Designing a nanobody against a stress-response A/B barrel protein

The target is a stress-response A/B barrel domain-containing protein from the PVC group of bacteria, and the sequence shown may be just one domain of it.

Target sequence: MNAKSTALAGLACLLTGCTTMRNSTTTEKPMIVHSVFFKLKHDKGSQAEAGFLAQAAELSGIPGVENFQTLKETSPKNNFDFGLSMEFADQAAYDGYNTHPDHVRFVQEVWLKEVVEFQEIDYVPIAD

Starting nanobody: QVQLQESGGGLVMTGGSLRLSCAVSGRTSSIYLIAWFRQAPGKEREFVSGMFWDSGITYSADSVKDRFTISRDKTKNTVYLQMNSLKPEDTAVYYCAANDSGYFNPDNLEGLFDYWGQGTQVTVSS

This is the structural model for those sequences.
Amino acid sequence: MNAKSTALAGLACLLTGCTTMRNSTTTEKPMIVHSVFFKLKHDKGSQAEAGFLAQAAELSGIPGVENFQTLKETSPKNNFDFGLSMEFADQAAYDGYNTHPDHVRFVQEVWLKEVVEFQEIDYVPIAD
Amino acid sequence: QVQLQESGGGLVMTGGSLRLSCAVSGRTSSIYLIAWFRQAPGKEREFVSGMFWDSGITYSADSVKDRFTISRDKTKNTVYLQMNSLKPEDTAVYYCAANDSGYFNPDNLEGLFDYWGQGTQVTVSS
């Protein structure tokens, strides 16, 4: 019975920070990564902090939002505590999110009242 | 760079209205925040009303939130400040300002804004 050991080829993976081989070369549409890093006025570990993050997670239900994440910062290099990350297929999807009533209400009624400071950065893949 | 030019200032009676305009030119696609500030004689410049450019979400100082409305026309790259129920204490030079950094801190001073117009005088008489 063959044990499928690709014995010492595993060593080459160690030398190069190996990942699985490139699966395939596909042309992907540019997508927009929307990120925001922020600090809350709430005490760390408080119920108010958890409540804010739960309300922020509801933004994932807005049409066009993909790969939504609520993130905790682990770096001591800045003043932020959390991040939100999400993706849009194109500018039209992002614009729809940005002006969506649920997003506008969340920003006006929750975000601007509870966030001490924030930095927004958007990305697209570098392409030809 | 971004260039800003205010207009629409003038003399108005107490209780009157004025609409200020701010024409925006240059690299207008990079604008993140746009706001109105004012400076009365002998006082520090203070925030009046602002907007997140792309979403249209607005935020205003408590002293004016019920009387002043910021708005924009993105097709004309123009921002407006509609001022109603004007009072003598609203007398000031009004400035349009812009930020392209993506940073926001409501407790920070006017230092968030790197681009400024030259100002337009508003005088409210009794």

The target's site combines a helical surface, including Asn98, Val104, Val107, Gln108 and Leu112, with a strand running from Val116 to Glu120. The nanobody's CDR2 loop lies mainly against the helical part, CDR3 follows the strand, and Tyr32 of CDR1 reaches the target's Glu120. Numbering is sequential along each chain, with no antibody scheme applied.

All structures and binding effects here, however believable, are computed and not measured. Every substitution is in the nanobody, and each candidate is built from and compared with the current lead, the best design so far.

What happens when aspartate 54 to serine in CDR2 is combined with phenylalanine 104 to tryptophan in CDR3? The result is a predicted gain, and this candidate becomes the current lead. Position 54 only grazes the target's Asn98 and Thr99, before and after. Trp104, like the phenylalanine, rests against the target's Leu112 and Phe118 and hydrogen-bonds to Phe118 backbone to backbone, while the nanobody's Tyr103 loses touch with Phe118. The larger ring may cover this hydrophobic patch better, though either substitution could be responsible.

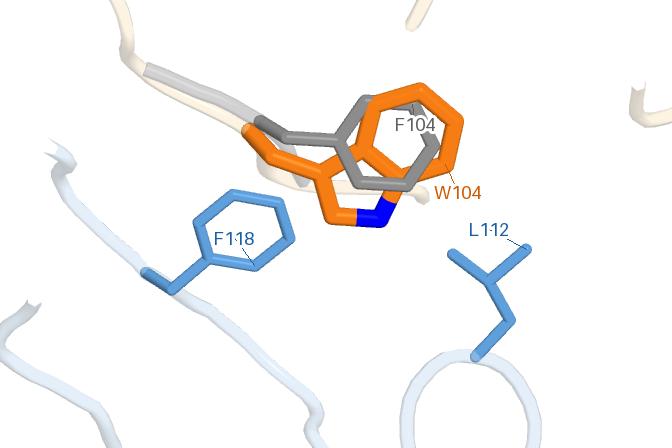
Phenylalanine 104 to tryptophan beside the target's Leu112 and Phe118, with the old side chain gray, the new one orange and target residues blue. The close-ups each come from a single predicted structure, whose polar contacts are dashed; the description keeps to bonds found in a majority of the models.

How does tyrosine 32 to isoleucine fare with serine 55 to threonine in CDR2? The pair underperforms in silico. Tyr32 lies against the target's Glu120 and hydrogen-bonds to it, whereas the shorter isoleucine finds no lasting contact. Thr55 meets the target's Asn98 as serine does, so lost reach at position 32 is the likelier cause.

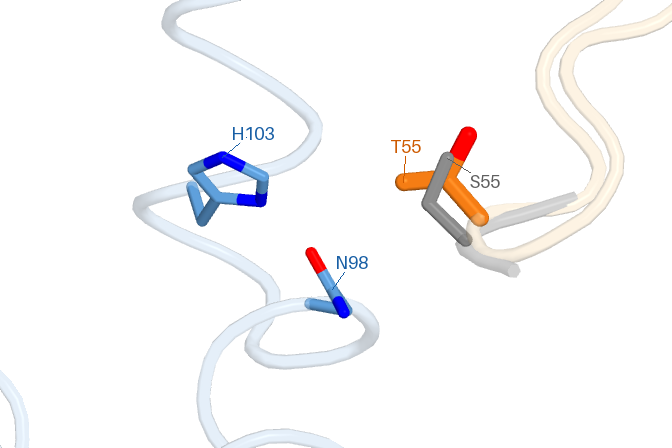
Serine 55 to threonine near the target's Asn98 and His103.

What about tyrosine 32 to phenylalanine with serine 55 to asparagine? The prediction is essentially unchanged, and the current lead stays. Without the hydroxyl, Phe32 cannot hydrogen-bond to the target's Glu120, but its ring still touches that residue and also meets Phe118. Asn55 adds a hydrogen bond to the target's Asn98. The effects may be small or may cancel.

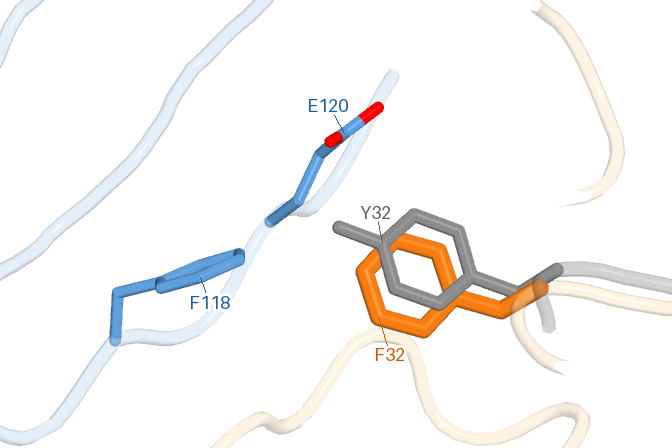
Tyrosine 32 to phenylalanine beside the target's Phe118 and Glu120.

What follows from tyrosine 32 to arginine with phenylalanine 52 to glutamate in CDR2? A large predicted loss follows, and the complex cannot be modelled reliably. In the current lead, Phe52 sits against the target's Leu112 and Phe118, where a charged carboxylate would probably be costly to bury. Arginine might in principle pair with the target's Glu120, but its effect cannot be separated.

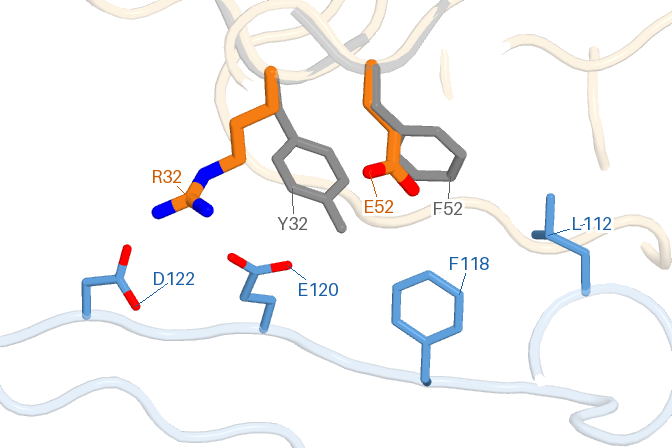
Tyrosine 32 to arginine and phenylalanine 52 to glutamate, overlaid on the earlier pose near the target's Leu112, Phe118, Glu120 and Asp122.

How do serine 101 to aspartate and asparagine 105 to valine, both in CDR3, compare? This candidate underperforms in silico. Position 101 keeps its backbone hydrogen bond to the target's Gln119, position 105 still touches Glu117, and the nanobody's Ser54 even gains a hydrogen bond to Asn98. The contacts do not explain the loss, though nonpolar valine may be a poor neighbor for a glutamate.

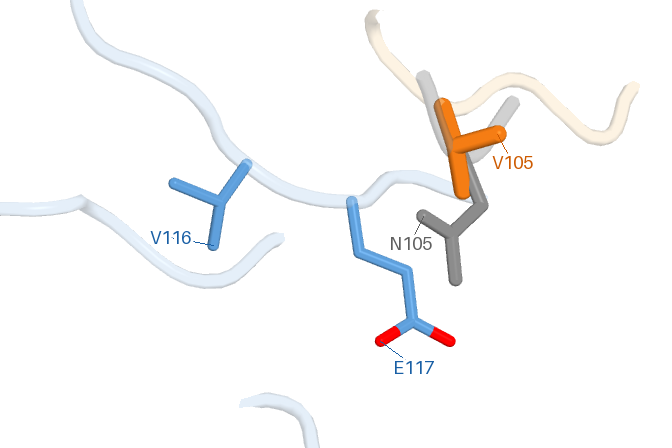
Asparagine 105 to valine near the target's Val116 and Glu117.

What is the effect of serine 54 to asparagine with tyrosine 103 to threonine? The predicted loss is large, with no trustworthy bound structure. Ser54 is peripheral in the current lead, but Tyr103 hydrogen-bonds to the target's Glu117 and lies across Glu117 and Gln119. Short, branched threonine probably cannot cover that stretch.

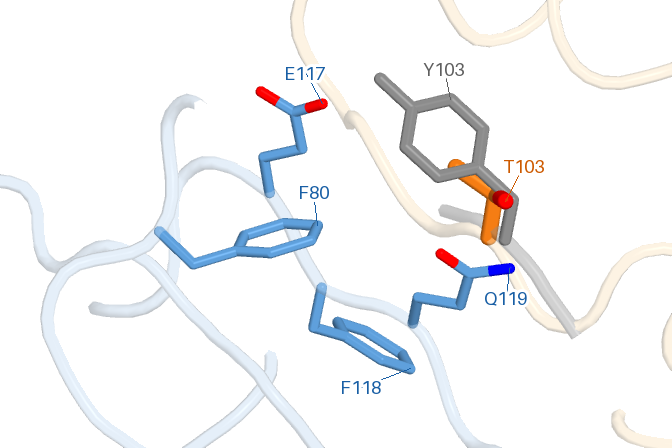
Tyrosine 103 to threonine near the target's Phe80, Glu117, Phe118 and Gln119.

And serine 55 to threonine with tyrosine 103 to arginine? This candidate underperforms badly in silico. Thr55 keeps the contact with the target's Asn98. Arg103 forms a salt bridge with the target's Glu117 and a hydrogen bond to Gln119, while the nanobody's Gly102 loses its backbone bond to Gln119. An exposed salt bridge competes with water and may not make up for the ring, although threonine could share the blame.

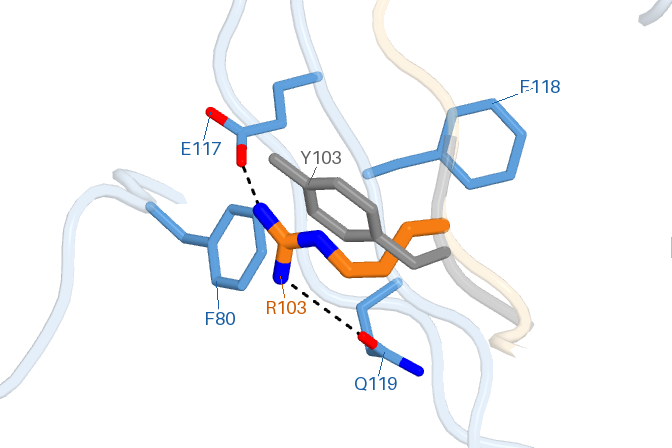
Tyrosine 103 to arginine near the target's Phe80, Glu117, Phe118 and Gln119.

What comes of tyrosine 32 to leucine with isoleucine 57 to tyrosine in CDR2? The pair brings a large predicted loss and leaves the binding arrangement uncertain. In the current lead, Ile57 nestles against the target's Val104, Val107 and Gln108, where tyrosine may be too bulky. Leucine also removes the ring beside the target's Glu120, so both substitutions are suspect.

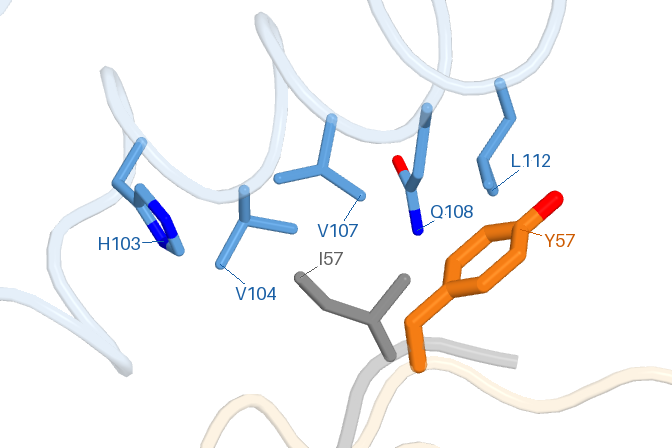
Isoleucine 57 to tyrosine near the target's Val104, Val107, Gln108 and Leu112.

How does CDR3 respond to glycine 102 to methionine with proline 106 to glycine? Predicted binding falls sharply, and no dependable complex emerges. The backbone of Gly102 hydrogen-bonds to the target's Gln119 and Glu120, a close approach that a long side chain could obstruct. Pro106 only brushes the target's Val116, but glycine there may loosen the loop.

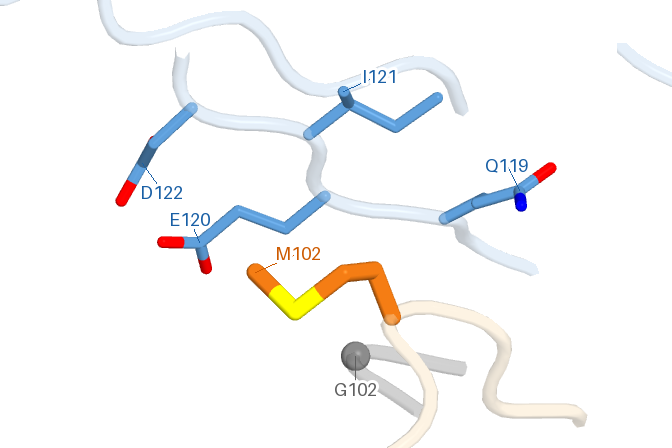
Glycine 102 to methionine near the target's Gln119, Glu120, Ile121 and Asp122.

What if tyrosine 32 to phenylalanine is paired with proline 106 to arginine? The candidate outperforms in silico and becomes the current lead. Phe32 again trades the hydrogen bond to the target's Glu120 for contact with Phe118. Arg106 settles against the target's Val116 and forms a backbone-to-backbone hydrogen bond with it. Proline lacks an amide hydrogen, so replacing it plausibly extends the pairing along the strand. Since Phe32 brought no net gain alongside Asn55, position 106 is the likelier contributor.

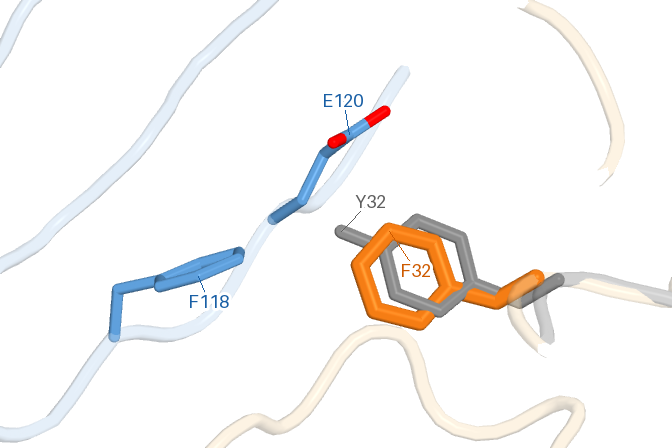
Tyrosine 32 to phenylalanine beside the target's Phe118 and Glu120.

Where does serine 101 to aspartate with leucine 109 to proline, also in CDR3, land? It gives a predicted gain, and both substitutions are carried forward. Asp101 keeps the backbone bond to the target's Gln119, and position 109 has no persistent target contact either way. The nanobody's Trp104 now also reaches Val116, perhaps because proline reshapes or stiffens the loop. Aspartate's presence here points toward valine 105 as the cause of the earlier loss, without proving it.

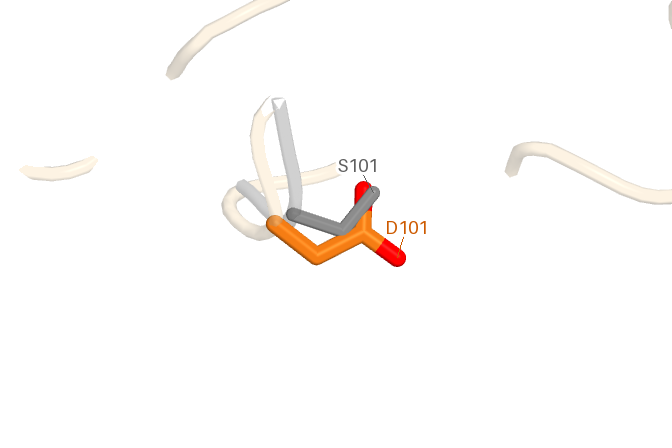
Serine 101 to aspartate, with no target residue near enough to be drawn.

What does tyrosine 103 to arginine do alongside arginine 106 to leucine? The outcome is a large predicted loss. Leu106 preserves the contact and backbone bond with the target's Val116. Arg103, however, loses tyrosine's hold on Glu117 and merely skims Phe118 and Gln119, and the nanobody's Gly102 again loses its bond to Gln119. Two poor results with different partners suggest that arginine does not suit position 103.

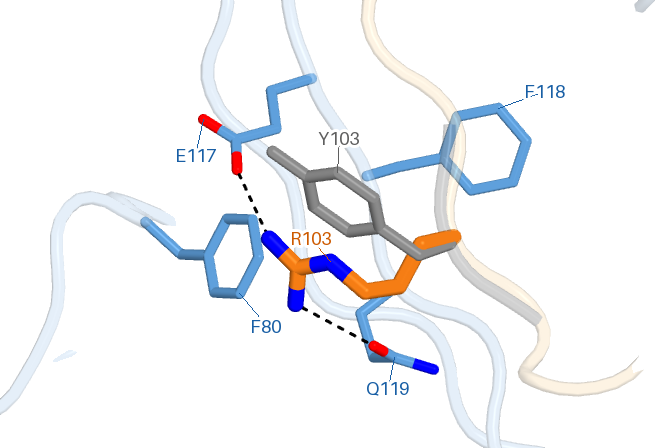
Tyrosine 103 to arginine near the target's Phe80, Glu117, Phe118 and Gln119.

How do phenylalanine 52 to tyrosine and isoleucine 57 to methionine perform? They underperform in silico by a wide margin. Tyr52 still meets the target's Leu112 and Phe118, and Met57 keeps Val104 and Val107 but loses Gln108. The nanobody's Trp104 also parts from Leu112. An added hydroxyl or a longer, more flexible chain may disturb a closely fitted hydrophobic cluster.

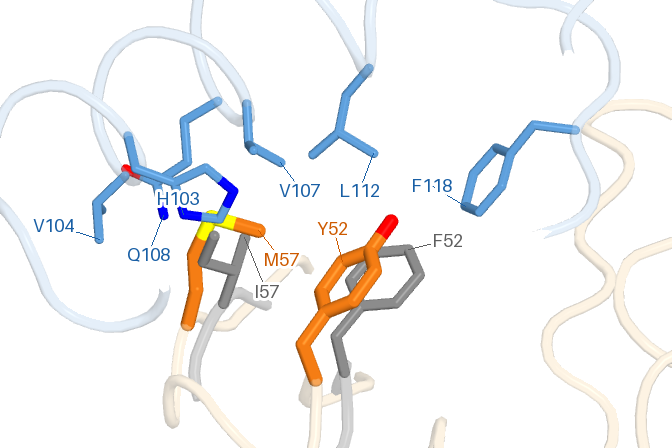
Isoleucine 57 to methionine and phenylalanine 52 to tyrosine near the target's Val104, Val107, Gln108, Leu112 and Phe118.

What results from serine 55 to asparagine with tyrosine 103 to methionine? The candidate roughly ties in silico, so the current lead stands. Asn55 again hydrogen-bonds to the target's Asn98. Met103 gives up Glu117 but stays against Gln119, while the nanobody's Gly102 loses its bond to Gln119. That missing bond therefore seems insufficient to explain arginine's results. A long, uncharged side chain may serve at 103, unless Asn55 is masking a cost.

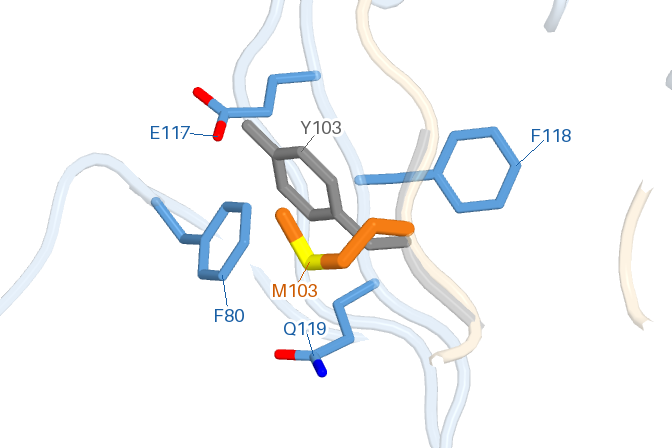
Tyrosine 103 to methionine near the target's Phe80, Glu117, Phe118 and Gln119.

What happens with phenylalanine 52 to alanine and glycine 102 to serine? The predicted loss is large. Ala52 no longer reaches the target's Leu112 or Phe118. Ser102 retains glycine's backbone bonds and adds contact with Glu120, yet elsewhere the nanobody's Phe32 loses Glu120, Asp101 loses Gln119 and Trp104 loses Leu112. Removing the ring probably hollows out the hydrophobic cluster, though serine may also shift the loop.

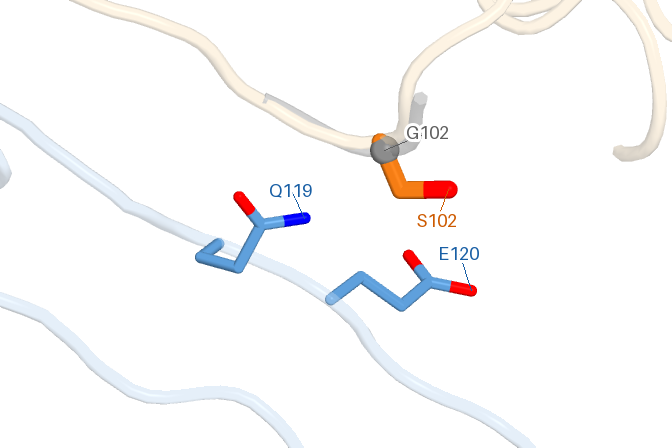
Glycine 102 to serine beside the target's Gln119 and Glu120.

The best design overall is the current lead, carrying Phe32, Ser54, Asp101, Trp104, Arg106 and Pro109. It far outperforms the starting nanobody in silico, and its interface is modelled with confidence.

Final nanobody: QVQLQESGGGLVMTGGSLRLSCAVSGRTSSIFLIAWFRQAPGKEREFVSGMFWSSGITYSADSVKDRFTISRDKTKNTVYLQMNSLKPEDTAVYYCAANDDGYWNRDNPEGLFDYWGQGTQVTVSS

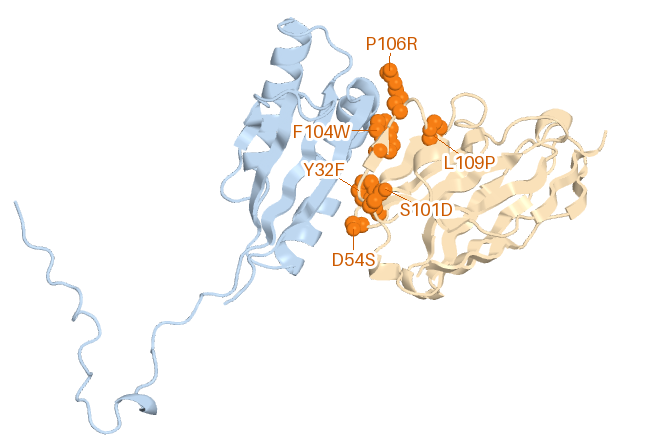
The whole final complex, with the target pale blue, the nanobody pale orange and side chains that differ from the start as orange spheres.

The predictions favor hydrophobic cover for the target's Leu112 and Phe118, supplied by the nanobody's Phe52 and Trp104, with Tyr59 also touching Leu112. They favor branched Ile57 against the target's Val104 and Val107, and an aromatic ring at 32 beside Glu120. Along the target's strand, they favor backbone pairing through nanobody positions 101, 102, 104 and 106, with glycine at 102, tyrosine or possibly methionine at 103, asparagine at 105, and a residue at 106 that can donate a backbone hydrogen bond. Serine or asparagine appears acceptable at 55. Because substitutions come in pairs, the cautions are inferences: avoid replacing Phe52 or Ile57, losing the ring at 32, enlarging Gly102, or putting arginine or threonine at 103.